# A nanobody against a phage gp6-like head-tail connector protein

## The starting interface

The target was a phage gp6-like head-tail connector protein from bacteria. All structures and binding outcomes here were computed, not measured.

Target sequence: MYITLEQAKKHLLVDEDFRADDMYILDLIAVAEDSVSKHLDIALDELEVGGTLPPAIIHAMLLMIGNLYANREPVSYGTVVKIPYSYEYLIGLYRKYTIK

Starting nanobody, numbered sequentially along its chain: QVQLQESGGGLVQPGGSLRLSCAASGSIFYVYAMGWYRQTPGNQRELVATIRSLGMTRYADSLKGRFTISRENAENTVYLQMNSLKPEDTAIYYCKYVEATYSTGFIDYWGQGTQVTVSS

A model of the two together, with the target as the first chain:
Amino acid sequence: MYITLEQAKKHLLVDEDFRADDMYILDLIAVAEDSVSKHLDIALDELEVGGTLPPAIIHAMLLMIGNLYANREPVSYGTVVKIPYSYEYLIGLYRKYTIK
Amino acid sequence: QVQLQESGGGLVQPGGSLRLSCAASGSIFYVYAMGWYRQTPGNQRELVATIRSLGMTRYADSLKGRFTISRENAENTVYLQMNSLKPEDTAIYYCKYVEATYSTGFIDYWGQGTQVTVSS
């Protein structure tokens, strides 16, 4: 897991003492990791630099988590979710690597 | 206290199949991932397969196509279907559960291991 529950809650501006959404946020982290891995067609550990992911990939995951959390969307790809242009840009930096 | 119970190992002839299972007892906050590793004497444990909380799977490259990891939908049980077994698959197979924690990332839980022996 490249994003901890603590990091995600800081990004979401959720108090560390507020535990009601912990399991939901953990599911969003899992969605973000799996989505990026699938979009790039690569295992995330192949992208690691020094035991973490490139900052652009981390930020793309946080953007997805933030968008899903703000809308309280079910973790599903059939729901209408606006993906920020910045997410598409950040992921696009790596797409040619995985297509090849 | 979390304990992992492995089963399904044993002796099998080359070309045979085995199905390993692993169930967790006790309370785990959030099961992030489950998986299977194997170890031969004098070597480090090596990844066989993992499955994420939402179902994404990953396999060691050399084993893809022969082994299938799956989980019970009800939770906390993971399986490894091993087909077309070869003598080089002889090892102790360990299940691993990964718990997500609040601040430090992960706690790993390991089973006791189950012996798989593929003999001619």
């Amino acid at each position: 897991m490249y994003i901890t529950l603590e990091q995600a809650k800081k990004h979401l501006l959720v108090d560390e003492d507020f535990r009601a959404d912990d399991m939901y946020i953990l599911d969003l982290i899992a969605v973000a990791e799996d989505s990026v891995s699938k979009h790039l067609d690569i295992a995330l550990d192949e992208l690691e630099v020094g035991g973490t992911l490139p900052p652009a990939i981390i930020h793309a995951m946080l953007l997805m988590i933030g968008n899903l959390y703000a809308n309280r969307e079910p973790v599903s790809y059939g729901t209408v979710v606006k993906i920020p242009y910045s997410y598409e840009y950040l992921i696009g930096l790596y797409r040619k690597y995985t297509i090849k | 206290q979390v304990q992992l119970q492995e089963s399904g190992g044993g002796l099998v002839q080359p070309g045979g199949s085995l199905r390993l299972s692993c169930a967790a007892s006790g309370s785990i906050f959030y099961v992030y991932a489950m998986g299977w590793y194997r170890q031969t004497p004098g070597n480090q444990r090596e990844l066989v397969a993992t499955i994420r909380s939402l179902g994404m799977t990953r396999y060691a490259d050399s084993l893809k196509g022969r082994f299938t990891i799956s989980r019970e939908n009800a939770e906390n049980t993971v399986y490894l279907q091993m087909n077309s077994l070869k003598p080089e698959d002889t090892a102790i197979y360990y299940c691993k559960y990964v718990e997500a924690t609040y601040s430090t990332g992960f706690i790993d839980y390991w089973g006791q291991g189950t012996q798989v022996t593929v003999s001619s």

The binder lay against a largely helical, acidic surface. In CDR1, Phe29 and Tyr30 covered target Met23 and Leu26, while Tyr30 and Tyr32 hydrogen-bonded to target Asp27 and Glu33, respectively. CDR2 set Leu54 against target Ala30 and Val31, and its Arg52 and Arg58 formed salt bridges with target Glu33 and Asp45. CDR3 reached the target's N-terminal region.

## The CDR2 edge and the CDR3 tip

M56L, in CDR2, gave essentially no change in predicted affinity. Methionine had rested on target Asp34 and Ser37, and leucine rested on Asp34 and Lys38. Neither hydrophobic side chain could hydrogen-bond well with this polar patch. The replacement was not kept.

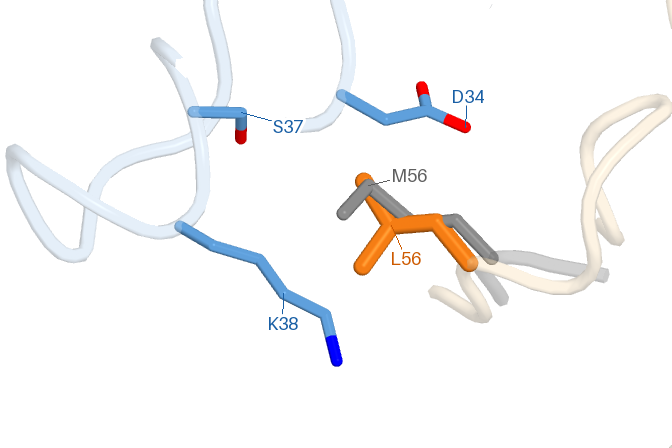
M56L beside target Asp34, Ser37 and Lys38, with the old side chain gray, the new one orange and target residues blue. In every panel, a dashed line is a polar contact in that particular model; the text follows the consensus of the predictions, so the two can differ.

Y102D, in CDR3, was predicted to bind worse than the starting design and was dropped. Tyrosine had lain against target Leu5, Glu6, Lys9, Glu16 and Arg19, with a backbone hydrogen bond to Glu6. The variant had no reliable pose. A short carboxylate probably lost that reach and sat poorly near the target's acids.

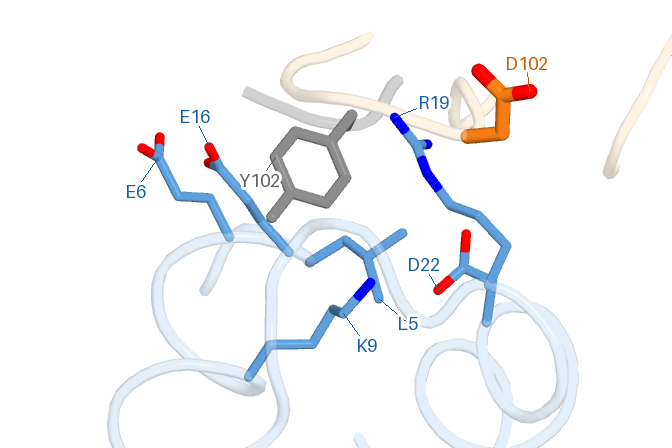
Y102D overlaid on the earlier pose, among target Leu5, Glu6, Lys9, Glu16, Arg19 and Asp22.

For T101G, the computed call was better, making it the best design so far. Threonine had grazed target Leu5, and glycine only grazed Met1 and Leu5. However, binder Tyr102 gained a backbone hydrogen bond to target Leu5, and binder Tyr32 reached target Ala30. Glycine's flexibility may have let the loop settle closer.

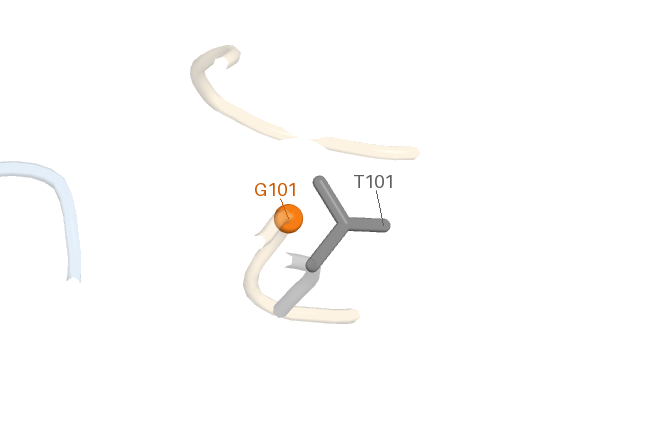
T101G, with no target residue close enough to be drawn.

## The central helix and the loops around it

In the Y30R variant, the modelled interaction was greatly weakened, and the replacement was discarded. This CDR1 tyrosine had covered target Met23, Leu26 and Asp27 and hydrogen-bonded to Asp27. Arginine might have paired with that acid, but no dependable pose emerged, suggesting that charge could not substitute for a ring on the hydrophobic patch.

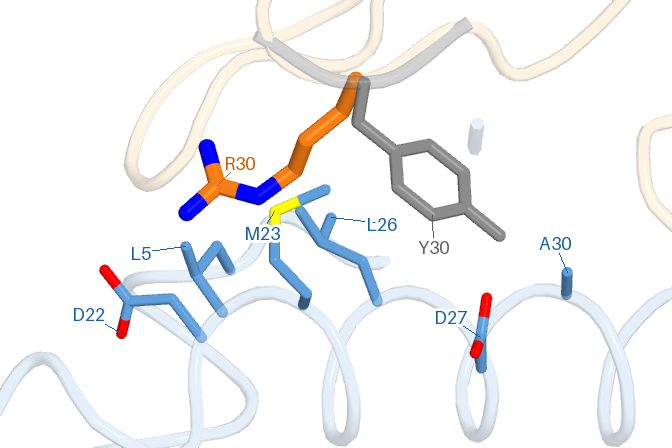
Y30R overlaid on the earlier pose, near target Met23, Leu26 and Asp27.

Y32D/R52L/G105D brought a large loss in predicted affinity and was not kept. Binder Tyr32 had hydrogen-bonded to target Glu33, Arg52 had bridged to Glu33 and Asp34, and Gly105 had brushed Met1 and Thr4. The variant could not be placed confidently. Removing a positive charge and adding two negative ones plausibly disfavored this acidic surface.

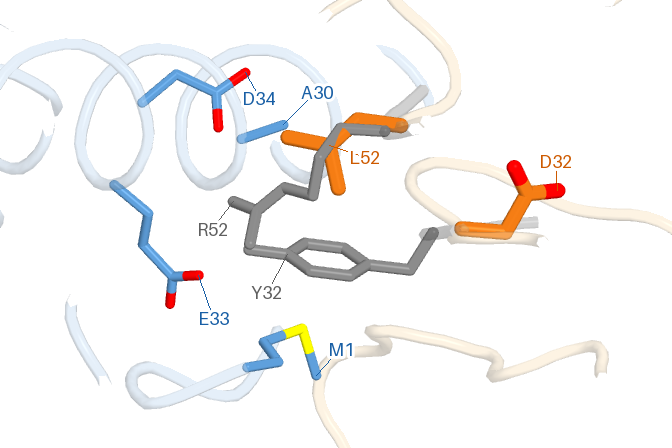
R52L and Y32D overlaid on the earlier pose, by target Met1, Ala30, Glu33 and Asp34.

Y32M/G101Y/Y102H was expected to bind far worse than the best design so far and was set aside. No convincing pose remained. Methionine lacked the hydroxyl that had bonded to target Glu33, tyrosine filled the space at binder position 101, and histidine offered a smaller ring to target Leu5, Glu6 and Lys9. Any of these could have mattered.

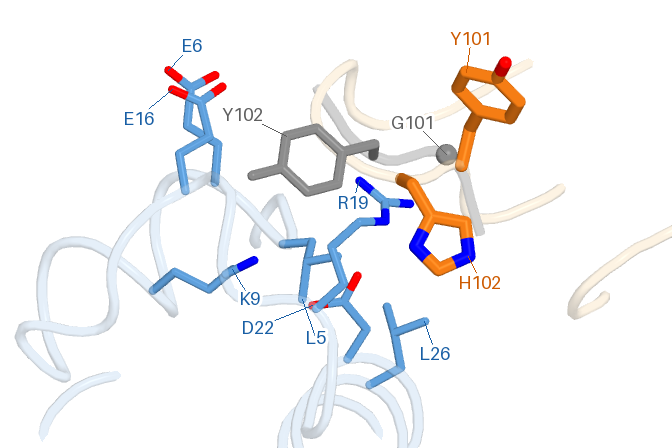
Y102H and G101Y near target Leu5, Glu6, Lys9 and Leu26.

The prediction for R52N/T104E/F106S was better, and all three replacements were carried forward. Binder Asn52 gave up arginine's salt bridges and only skimmed target Ala30 and Asp34. Glu104 grazed target Thr4, having lost threonine's light contact with Met1, and Ser106 met Met1 as phenylalanine had.

Elsewhere, binder Tyr30 traded packing on target Asp27 for a hydrogen bond to its backbone, Tyr32 reached target Ile29, and Ala100 reached target Leu26. Smaller side chains may have allowed closer seating, though no single replacement could be credited.

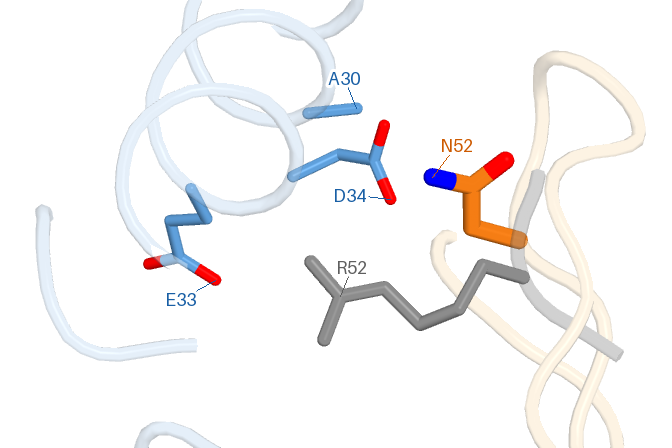
R52N beside target Ala30, Glu33 and Asp34.

With Y30M/Y32M/R58Y, the computed interaction was much weaker, so the variant was dropped. It had no trustworthy pose. The methionines removed both CDR1 hydroxyls that had bonded to target Asp27 and Glu33, a plausible cause. Binder Arg58 had at that stage only rested on target Ala43.

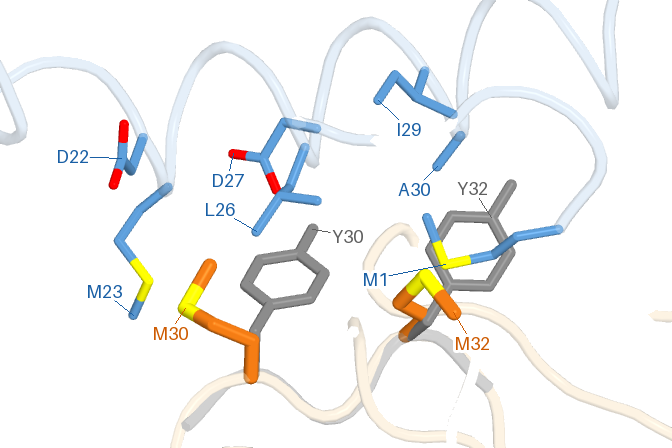
Y32M and Y30M overlaid on the earlier pose, along target Met1, Met23, Leu26, Asp27, Ile29 and Ala30.

Y32I/N52Y/L54W showed a steep fall in predicted affinity and was rejected, again without a reliable pose. Isoleucine could not hydrogen-bond to target Glu33. The new CDR2 rings may also have crowded the helix, where binder Asn52 had skimmed target Ala30 and Asp34 and Leu54 had met Asp27 and Val31.

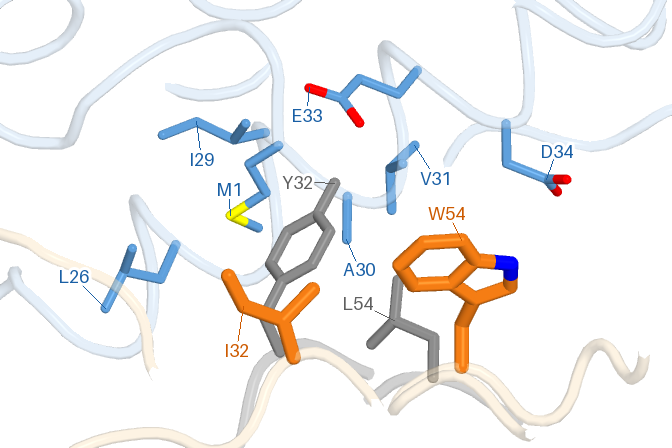
L54W and Y32I near target Ile29, Ala30, Val31, Glu33 and Asp34.

A33S/M56T/V98T was predicted to bind better and became the best design so far. Binder positions 33 and 98 made no lasting target contact before or after. Thr56 kept methionine's packing on target Asp34 and added a hydrogen bond. Binder Asn52 also bonded to Asp34, and Arg58 regained its salt bridge with target Asp45.

Binder Tyr30 lost its bond to the backbone of target Asp27, and Leu54 left that residue. Short hydrogen-bond donors around Asp34 offered a reasonable explanation for the gain, although M56T was never tried alone.

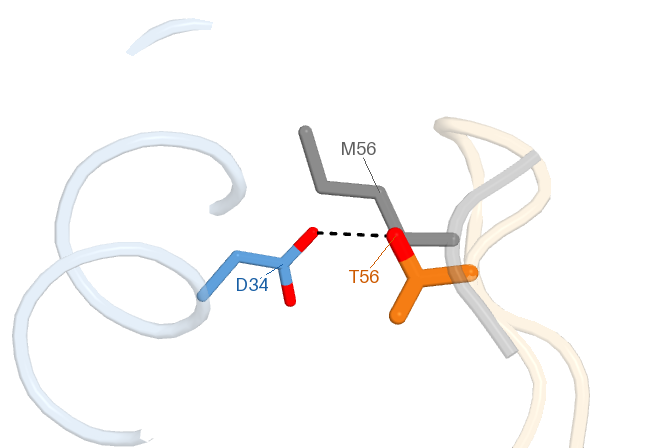
M56T beside target Asp34.

The modelled call on F29L/Y32F/L54R was far worse, and it was discarded with no credible pose. Leucine shrank the cover over target Met23 and Leu26, phenylalanine lacked the hydroxyl for Glu33, and arginine put charge where leucine had met nonpolar Ala30 and Val31. Keeping a ring at binder position 32 was not enough in this combination.

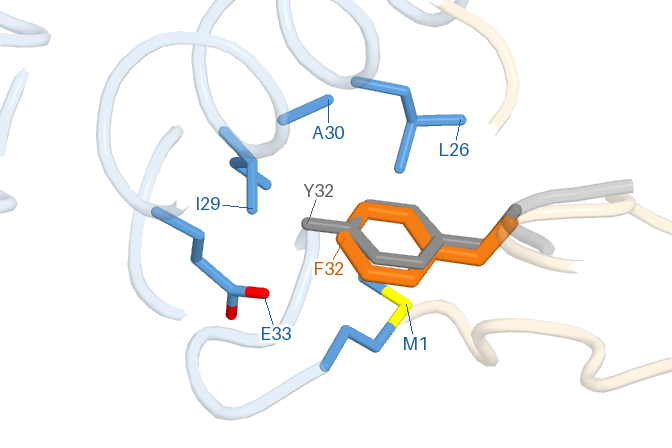
Y32F overlaid on the earlier pose, among target Met1, Leu26, Ile29, Ala30 and Glu33.

In Y32G/R58I/G105K, the predicted interaction was sharply weakened, and nothing was retained. The variant's placement was uncertain. Glycine removed the side chain spanning target Met1, Ile29, Ala30 and Glu33, and isoleucine could not form a salt bridge with Asp45. Lysine replaced a glycine that had only brushed target Met1 and Thr4.

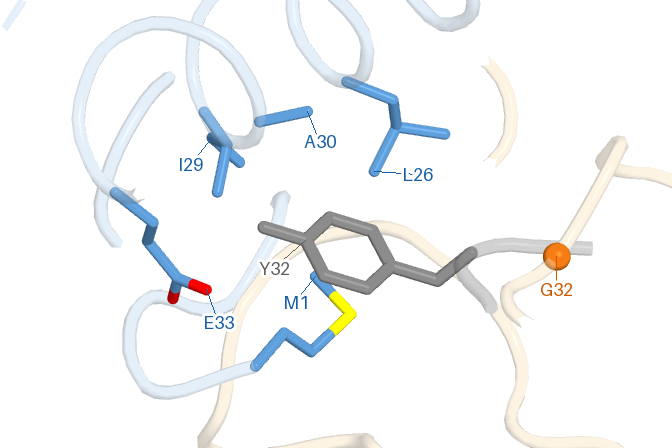
Y32G overlaid on the earlier pose, near target Met1, Ile29, Ala30 and Glu33.

F29N/S53I/S103N lowered the predicted affinity and was not kept. Binder Asn29 lost phenylalanine's hold on target Met23 and Leu26, while Tyr30 lost its hydrogen bond to target Asp27 and Ser106 left Met1. Ile53 pressed on target Ala30 more fully than serine had, and Asn103 stayed on Glu6. New contacts from binder Tyr32 to the Ala30 backbone and Leu54 to Asp27 apparently did not compensate.

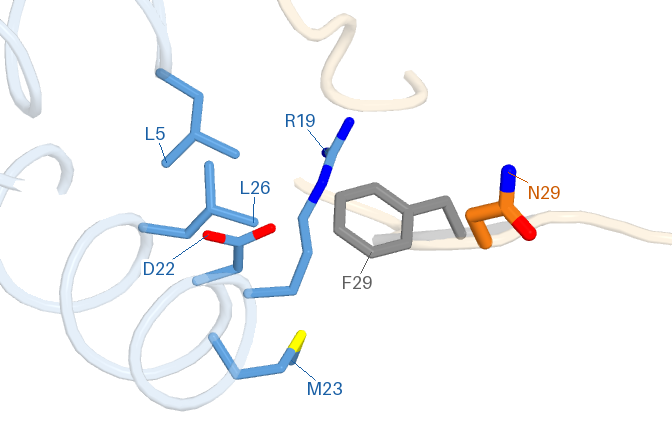
F29N near target Arg19, Asp22, Met23 and Leu26.

Y30F/R58Y/G101W was computed to bind far worse than the best design so far and was dropped. Binder Phe30 still covered target Met23 and Leu26 but could not hydrogen-bond to Asp27. Tyr58 lost arginine's contacts with target Ala43 and Asp45, and Trp101, despite its size, only grazed Met1 and Leu5. The two lost polar links were plausible contributors.

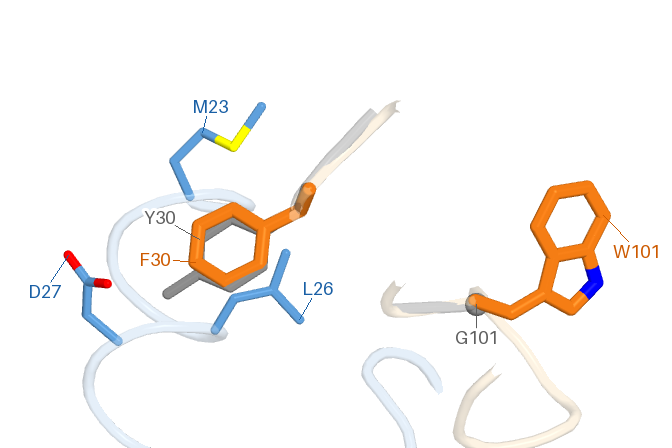
Y30F and G101W with target Met23, Leu26 and Asp27.

## CDR3 and the neighboring CDR1 contacts

For G105K alone, the prediction was about the same, so glycine stayed. Lysine lay against target Tyr2, where glycine had brushed Met1 and Thr4. Binder Ser103 exchanged packing on target Glu6 for a hydrogen bond, and Ser106 left Met1. This tolerance suggested that the other replacements had driven the loss in Y32G/R58I/G105K.

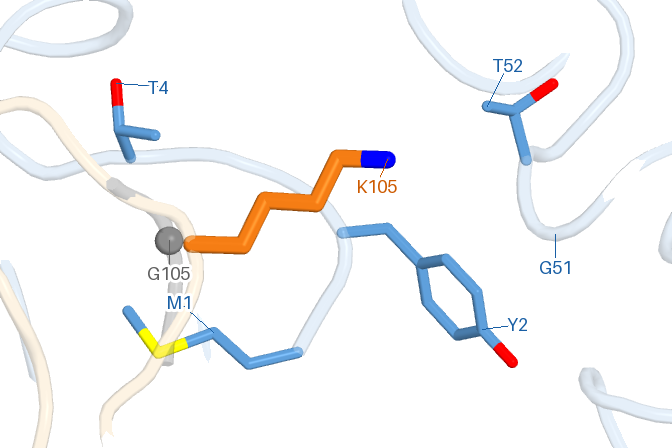
G105K near target Met1, Tyr2 and Thr4.

In the S103D/E104F/G105S variant, the modelled interaction was severely weakened, and it was abandoned. No reliable pose was found. Aspartate took the place of a serine resting on target Glu6, so repulsion was possible. Binder positions 104 and 105 had made only glancing contacts near target Thr4, which explained little.

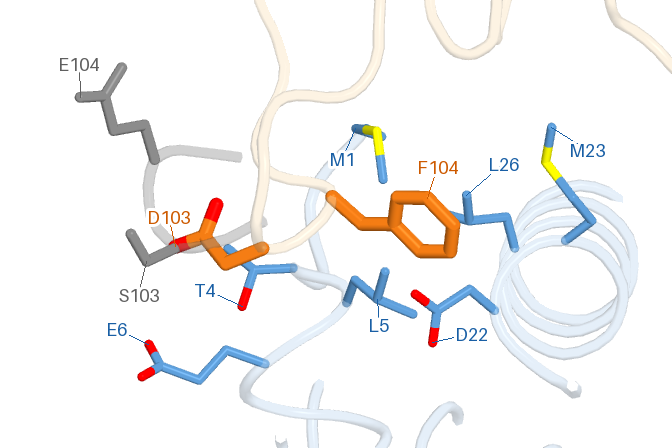
E104F and S103D overlaid on the earlier pose, near target Met1, Thr4, Leu5 and Glu6.

Y102R left the predicted affinity about unchanged and was not adopted. Tyrosine's packing on target Leu5, Glu6, Lys9 and Glu16 and its backbone hydrogen bonds gave way to a salt bridge with target Asp22, close to the like charge of Arg19. Unlike aspartate, arginine seemingly had the length and charge to recover what was lost.

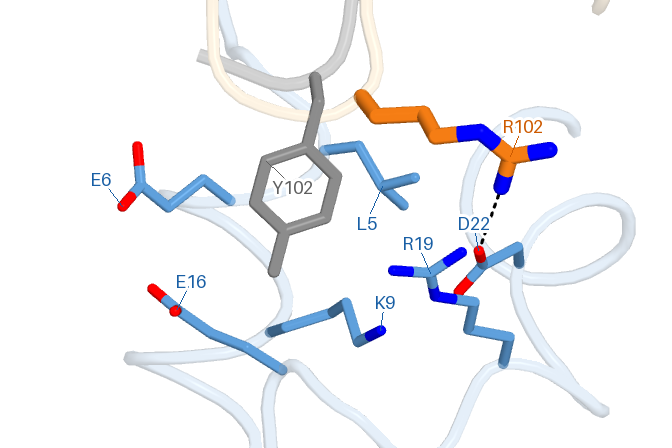
Y102R among target Leu5, Glu6, Lys9, Glu16, Arg19 and Asp22.

Y32V/S53L/S103T was expected to bind far worse and was discarded. Binder Val32 retained only target Met1, losing Ile29, Ala30 and the hydrogen bond to Glu33. Leu53 gained fuller contact with target Ala30, and Thr103 stayed on Glu6. The shortened side chain at binder position 32 was the likeliest cause.

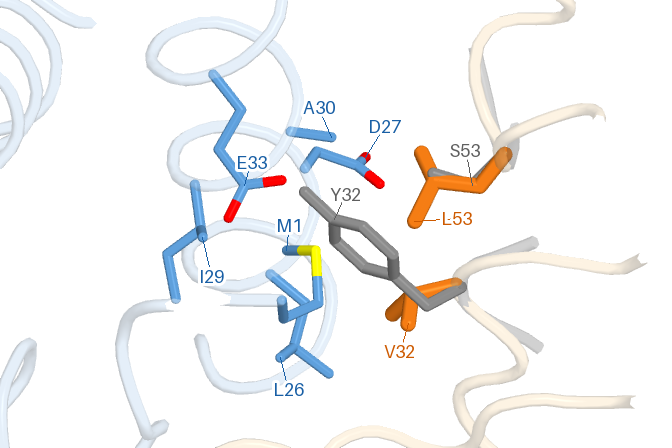
Y32V and S53L near target Met1, Ile29, Ala30 and Glu33.

The computed call for F29V/S103N/S106M was far worse, and it was not kept. Binder Val29 lost target Leu26 and scarcely reached Met23. Asn103 loosened from target Glu6, while Met106 remained on Met1. Binder Tyr102 also lost its backbone bond to target Leu5 and its packing on Glu6, so both loops appeared less well seated.

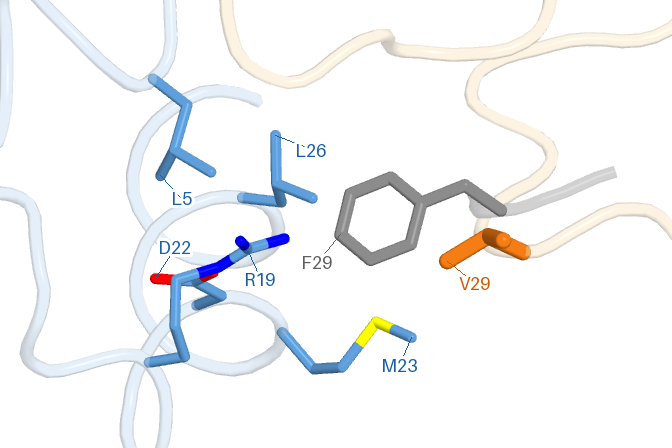
F29V near target Arg19, Asp22, Met23 and Leu26.

## The final design

The best design overall carried A33S/R52N/M56T/V98T/T101G/T104E/F106S. It was predicted to bind far better than the start, with moderate confidence in the modelled interface.

Final sequence: QVQLQESGGGLVQPGGSLRLSCAASGSIFYVYSMGWYRQTPGNQRELVATINSLGTTRYADSLKGRFTISRENAENTVYLQMNSLKPEDTAIYYCKYTEAGYSEGSIDYWGQGTQVTVSS

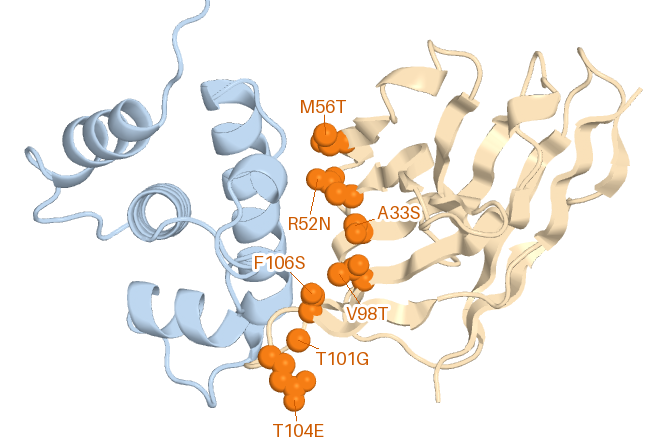
The final complex, with the target pale blue, the binder pale orange and side chains that differ from the start as orange spheres.

## What the target wants

The predictions favored aromatic residues at binder positions 29 and 30 over target Met23 and Leu26, with the Tyr30 hydroxyl reaching Asp27. They favored Tyr32 across target Met1, Ile29, Ala30 and Glu33. Every variant that replaced it fared far worse, although each also carried other replacements.

In CDR2, the favored arrangement had short polar side chains at 52 and 56 for target Asp34, leucine at 54 for Ala30 and Val31, and arginine at 58 for Asp45, though these preferences rested on combined replacements. In CDR3, the predictions favored glycine at 101 and a long side chain at 102, either tyrosine along target Leu5 and Glu6 or arginine toward Asp22.

They argued against aspartate at binder position 102, arginine at 30 and, less directly, bulk at 101, acid at 103 or any shrinking of the CDR1 rings.